The starting design, an 82-residue minibinder, lay with its second helix and the following loop across the strands of its target, a transcriptional regulator (modular protein), or possibly one domain of it.

Target sequence: MSDLAAALDVVGARWALLIVEQLLDGPQRYGDLQRALGVPTNMLAIRLRELEDAGVLARLPLRHNTRAYALTERGLALRESIQALGTWAAAGRPAYSTPPNSEVTEPSTKTS

Starting design: SLSPEDVAAALADASLEEQLAFLEAYREVFARWGRPGVAAARVRGPDGDKEKLLDQFSLEELDEIIRRERRRVREERRRRAQ

Predicted structure:
């Protein structure tokens, strides 16, 4: 099995990398994640459990029966990979060529 | 949403039992997967009066801290039962 295939077994499901991305700047509660991502609640619960089981994030108890989800060191290591995917996706978007079928305008000013 | 400072503040205001539950969960994750990203939390070390960031303790130091906190919880429960 390739290293990429092994990575996808962990983070290849829908929402998984978006959940990791959302947690890169610090822990969040379940409701914060749900609101930020707009993911169906049963799907979010499943993805969080899978990521926890794989050691990408941890569920930590706080006061008043609340819980925080925080990335582990393994999860934080995905930062550069997520950034690289975003860069690749942005560079591959077609520039608008004609209205009204134009897609996102290529932002020459946004490259600087 | 929770900043690292929000987590630290929540733990500072938490009961002794809630602080212990957090430390136990943190320690188990650390042992298996490495430190969770809650670096702003501060805890007094096993031998010192000075609080340090949670991510500065070894697993051995965390185990010593947890043993201390378990004793404190047991003592508090005993006093309440009298």
């Amino acid at each position: 099995m390739s290293d990429l295939a092994a990575a996808l077994d962990v983070v290849g499901a829908r929402w998984a990398l978006l959940i990791v991305e959302q947690l890169l700047d610090g822990p969040q509660r379940y409701g914060d994640l749900q609101r930020a991502l707009g993911v169906p609640t049963n799907m979010l619960a499943i993805r969080l459990r899978e990521l926890e089981d794989a050691g990408v994030l941890a569920r930590l108890p706080l006061r008043h029966n609340t819980r925080a989800y925080a990335l582990t060191e393994r999860g934080l290591a995905l930062r550069e990979s997520i950034q690289a995917l975003g860069t690749w996706a942005a560079a591959g978007r077609p520039a608008y060529s004609t209205p009204p079928n134009s897609e996102v305008t290529e932002p020459s000013t946004k490259t600087s | 949403s929770l900043s690292p400072e929000d987590v630290a503040a929540a733990l500072a205001d938490a009961s002794l039992e809630e602080q212990l539950a957090f430390l136990e969960a943190y320690r188990e994750v650390f042992a298996r997967w490495g430190r969770p990203g809650v670096a702003a939390a501060r805890v007094r070390g096993p031998d010192g009066d000075k609080e340090k960031l949670l991510d500065q303790f070894s697993l051995e130091e965390l185990d010593e801290i947890i043993r201390r906190e378990r004793r404190r919880v047991r003592e508090e429960r005993r006093r309440r039962a009298q």

Along that helix, binder E18, F22, A25, V29 and W33 covered a surface running from target H64 to A54. Binder R35 and G37 formed backbone hydrogen bonds with target E73 and L71, while binder L2 rested on a target loop. All structures and binding outcomes here were computed, and no binder was made or tested.

## Variant 1

Three binder residues changed: A to M at position 21, A to M at position 25 and V to M at position 29. A21 had grazed target P61, A25 had rested on it, and V29 had met target A58. The variant came out far behind the start in the prediction, with no reliable placement on the target. Three longer side chains may have crowded this helix face.

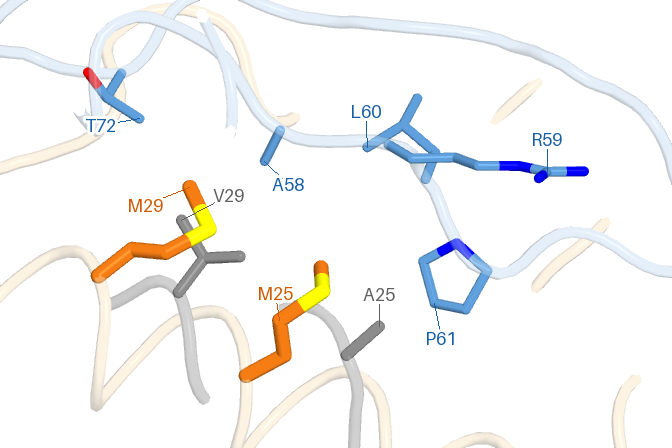
V to M at position 29 and A to M at position 25 near target A58 and P61, with old side chains gray, new ones orange and target residues blue. Here and below, any dashes link polar atoms that lie close in one sampled model; the text goes by what most predictions agree on, which may be fewer bonds.

## Variant 2

The mutations were A to E at position 10, E to W at position 18 and W to A at position 33. A10 had brushed target R63, E18 had contacted R63 and hydrogen-bonded to the target H64 backbone, and W33 had covered target A54, G55 and T72. The prediction put this far behind the start. No dependable pose emerged, perhaps because both ends of the second helix lost their anchors.

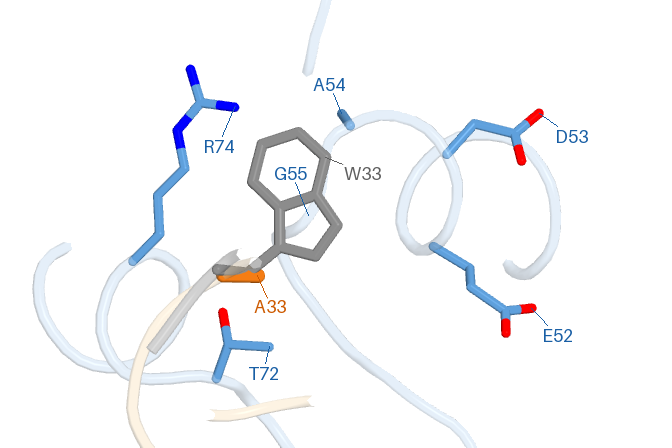
W to A at position 33, with target A54, G55 and T72.

## Variant 3

A to R at position 10, beside target R63, accompanied W to F at position 33, over target A54, G55 and T72. The pair fell far behind the start, and its predicted docking was uncertain. Repulsion between arginines or the smaller ring could have contributed.

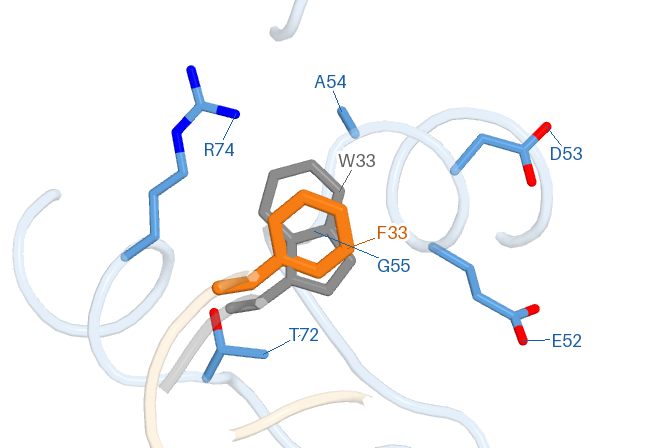
W to F at position 33, with target A54, G55 and T72.

## Variant 4

This variant combined V to I at position 29 (on target A58), W to F at position 33 (on target A54, G55 and T72) and E to R at position 76 (without a lasting target contact). It came out behind the start in the prediction. I29 added target L60, but binder P36 lost that contact, and F33 missed target A54. Phenylalanine was probably too small for the patch.

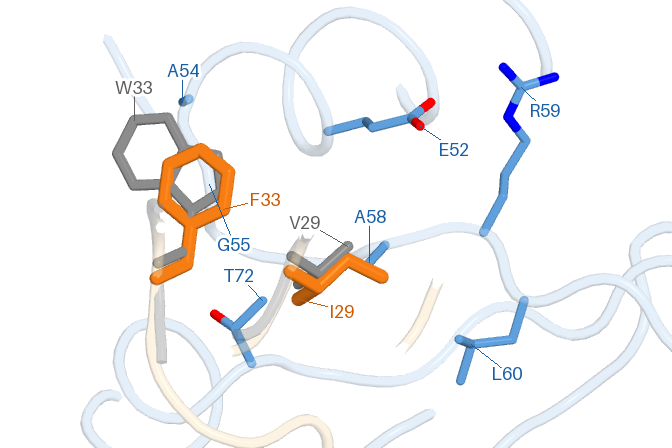
W to F at position 33 and V to I at position 29, with target G55, A58, L60 and T72.

## Variant 5

L to D at position 2 and V to L at position 29 replaced residues lying against target P27, Q28 and R29 and against target A58, respectively. The result was far behind the start in the prediction and could not be placed reliably. Aspartate likely substituted poorly for leucine's nonpolar packing, though neither mutation was tried alone.

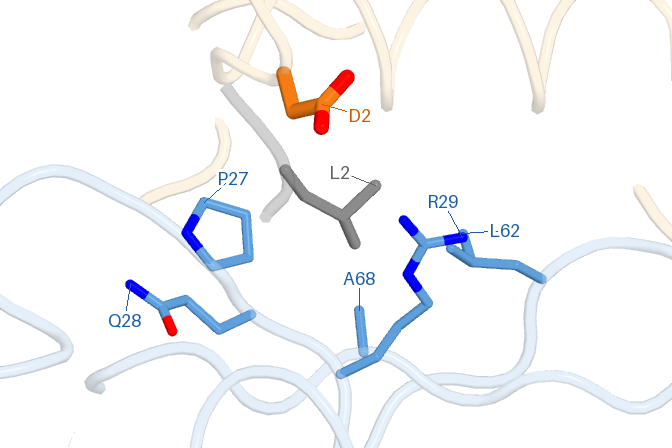
L to D at position 2, overlaid on the earlier pose beside target P27, Q28 and R29.

## Variant 6

A to I at position 21, A to V at position 25 and V to W at position 29 altered the residues facing target P61 and A58. In the prediction they landed far behind the start, without a convincing pose. As in variant 1, added bulk may have held the helix off the strand.

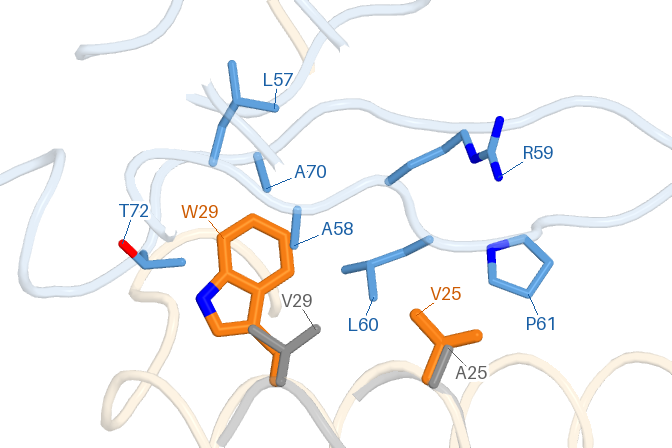
V to W at position 29 and A to V at position 25, overlaid on the earlier pose near target A58 and P61.

## Variant 7

P to D at position 4 came with G to A at position 37. P4 had made no consistent target contact, whereas G37 had bonded to the target L71 backbone. This variant came out ahead in the prediction, and both mutations were carried forward. D4 grazed target P27, A37 kept the backbone bond, and binder A10 gained target L62. Alanine may have stiffened the loop, and aspartate often stabilizes the beginning of a helix, but their contributions were not separated.

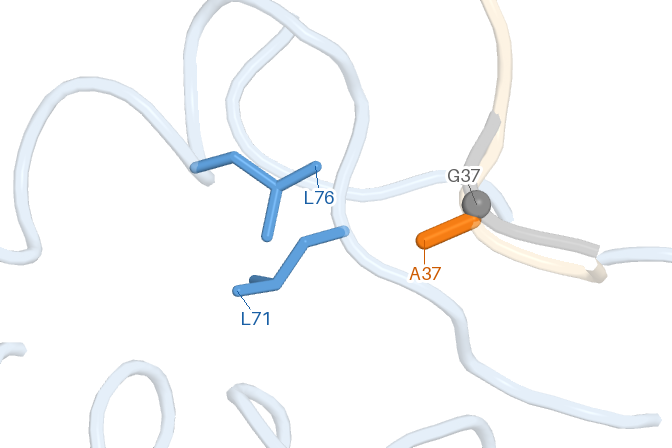
G to A at position 37, with target L71 and L76.

## Variant 8

Next came A to E at position 10, V to T at position 29 and L to P at position 53. A10 had touched target L62, V29 had touched target A58, and L53 had no steady target partner. The prediction placed this ahead of variant 7, making it the best design so far, with all three mutations retained. E10 spanned target L62 and R63, and T29 kept target A58. Binder A14 also reached target R63, while binder S1 left target Q28. Glutamate plausibly complemented the positive arginine, although the other mutations could share the credit.

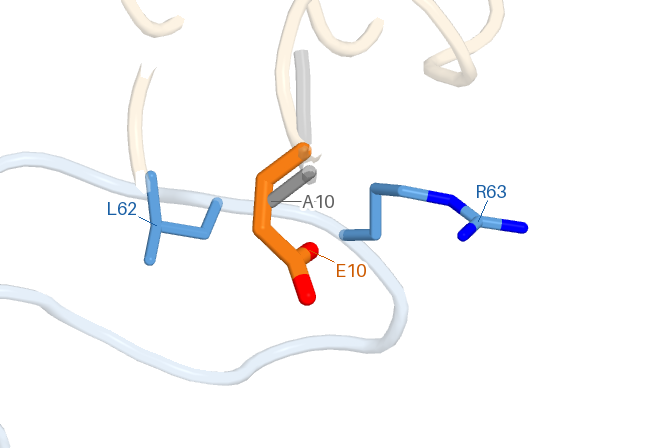
A to E at position 10, with target L62 and R63.

## Variant 9

E to W at position 10, on target L62 and R63, was paired with A to D at position 37, bonded to target L71. The predicted result was far behind variant 8. Both positions kept their partners and D37 added target L76, but binder V7 lost target P27, and binder D13 and A14 lost target R63. Tryptophan may have displaced the first helix, and a charge against leucine was probably unfavorable.

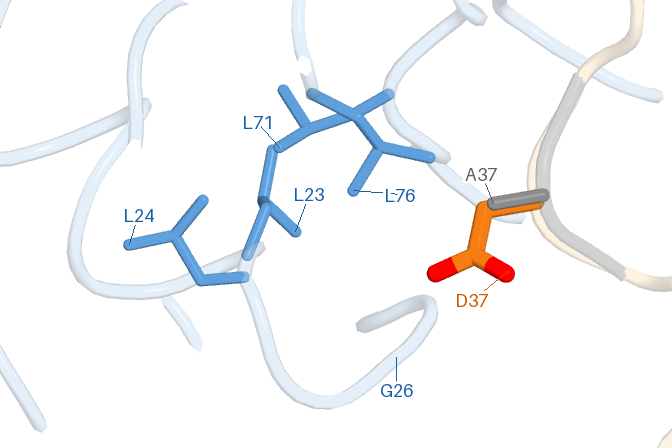
A to D at position 37, with target L71 and L76.

## Variant 10

The mutations were D to R at position 4, W to Y at position 33 and A to G at position 37. D4 had skimmed target G26 and P27, W33 had covered target A54, G55 and T72, and A37 had bonded to target L71. Together they came out far behind the best design so far in the prediction. Y33 kept its patch and hydrogen-bonded to the target D53 backbone, but binder L2 and R35 each lost a backbone hydrogen bond, to target D32 and E73 respectively. Those losses may have outweighed the gain.

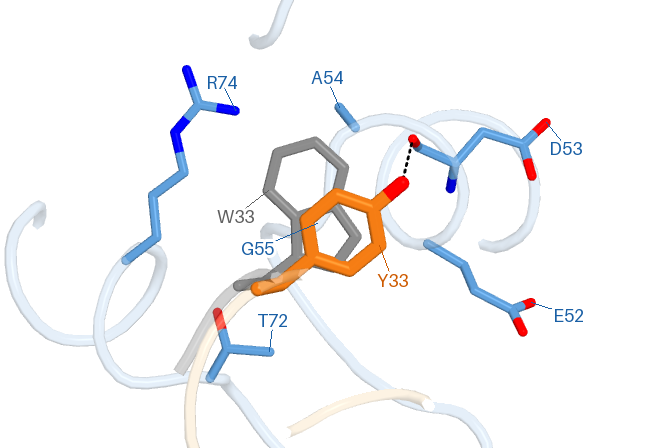
W to Y at position 33, with target D53, A54, G55 and T72.

## Variant 11

A to V at position 25 (on target P61) joined Y to W at position 26 (grazing target L60) and A to W at position 37 (bonded to target L71). The prediction left this behind variant 8. V25 and W26 pressed on target L60, and W37 on target L71 and L76, yet binder L2, V7 and A14 each lost a contact. The extra bulk possibly shifted the binder's N-terminal region.

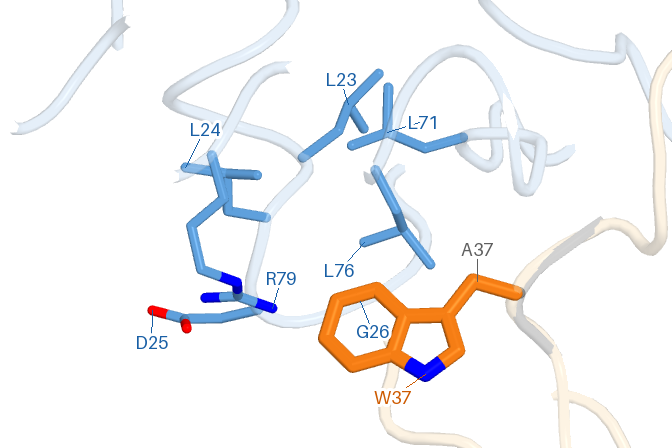
A to W at position 37, with target L71 and L76.

## Variant 12

A to F at position 25, over target P61, was combined with V to L at position 38, lightly touching target P27, L60 and A70. The variant finished behind the best design so far in the prediction. F25 spread across target A58, L60 and P61, and L38 settled on L60. However, binder L2 lost target D32 and A68, and binder D13 lost target R63, suggesting that central packing came at a cost elsewhere.

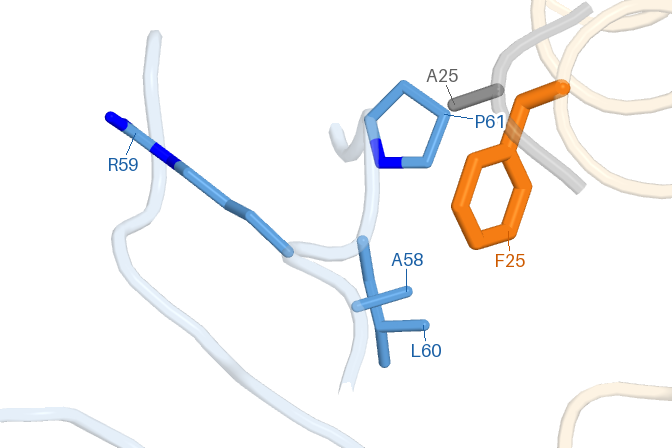
A to F at position 25, with target A58, L60 and P61.

## Variant 13

D to P at position 4 and E to L at position 10 removed acids lying near target G26 and P27 and on target L62 and R63, respectively. Predicted binding fell behind variant 8. P4 made no lasting contact, L10 held only target L62, and binder L2 exchanged its hydrogen bond to target D32 for one to target P27. Losing the charge beside target R63 may have mattered.

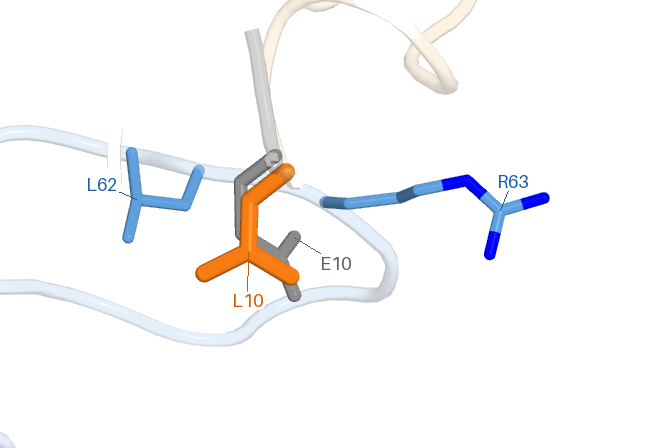
E to L at position 10, with target L62 and R63.

## Variant 14

This variant carried D to L at position 4, E to S at position 18 and Y to R at position 26. D4 had brushed target G26 and P27, E18 had engaged target R63 and H64, and Y26 had grazed target L60. It came out far behind variant 8 in the prediction, lacking a trustworthy pose. Serine was perhaps too short to replace glutamate, though the cause remained unresolved.

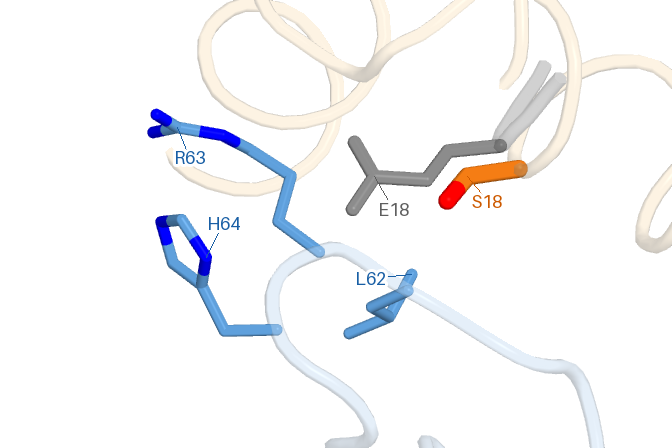
E to S at position 18, overlaid on the earlier pose near target R63 and H64.

## Variant 15

A to I at position 25 accompanied G to N at position 34 and V to F at position 38. A25 had sat on target P61, with G34 just reaching target T72 and E73, and V38 skimming target P27, L60 and A70. The prediction put the combination far behind the best design so far, with no settled docking. Three larger residues may not have fitted.

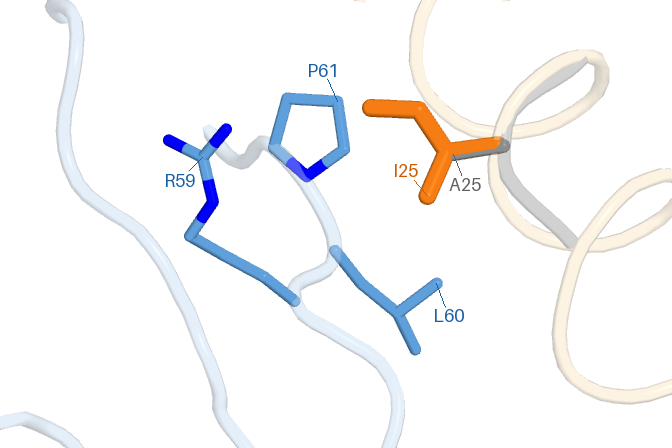
A to I at position 25, overlaid on the earlier pose beside target L60 and P61.

## Variant 16

D to R at position 4 (near target G26 and P27) came with E to L at position 10 (on target L62 and R63) and D to G at position 47 (without a steady target contact). This came out behind variant 8 in the prediction. Neither R4 nor G47 held the target, L10 kept only target R63, and binder L2 lost its bond to target D32. As in variant 13, leucine seemed unable to serve both of glutamate's partners.

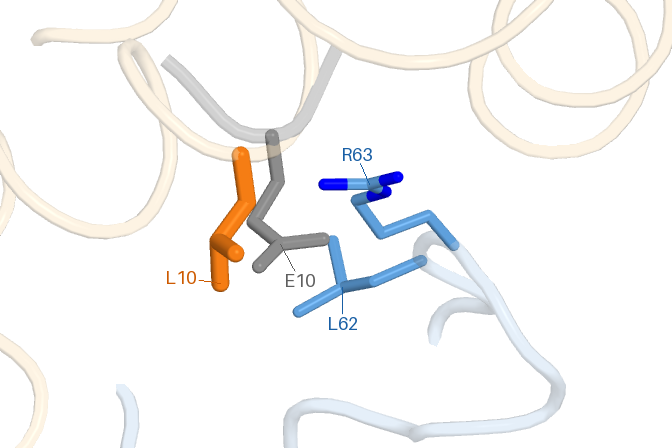
E to L at position 10, beside target L62 and R63.

## The resulting design

Variant 8 was the best overall, far ahead of the start in the prediction and with a confidently modelled interface. Its new residues were D4, E10, T29, A37 and P53.

Final sequence: SLSDEDVAAELADASLEEQLAFLEAYRETFARWGRPAVAAARVRGPDGDKEKPLDQFSLEELDEIIRRERRRVREERRRRAQ

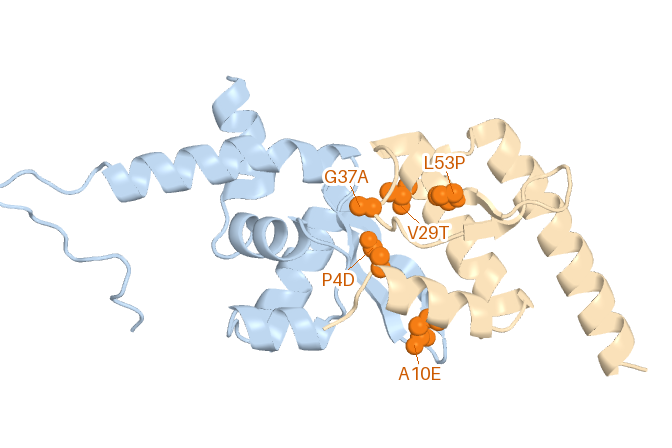
The whole final complex, with the target pale blue, the binder pale orange and side chains differing from the start as orange spheres.

Against this target, the predictions favored glutamates at binder positions 10 and 18 around target R63, leucine at 2 on the target P27 loop, and tryptophan at 33 over target A54, G55 and T72. Binder F22, never varied, covered target L60 and L62. Compact residues, alanine at 25 and threonine at 29, suited the face against target P61 and A58. In the loop, binder R35 made backbone bonds and a salt bridge with target E73, while the small binder A37 paired with the target L71 backbone.

The predictions disfavored variants that enlarged binder positions 25, 29 or 38, put charge or bulk at 37, or replaced binder L2, D4, E10, E18 or W33. Because mutations always came in groups, these preferences remained inferences. Added local contacts repeatedly failed to improve predicted binding when the binder's N-terminal region lost contacts of its own.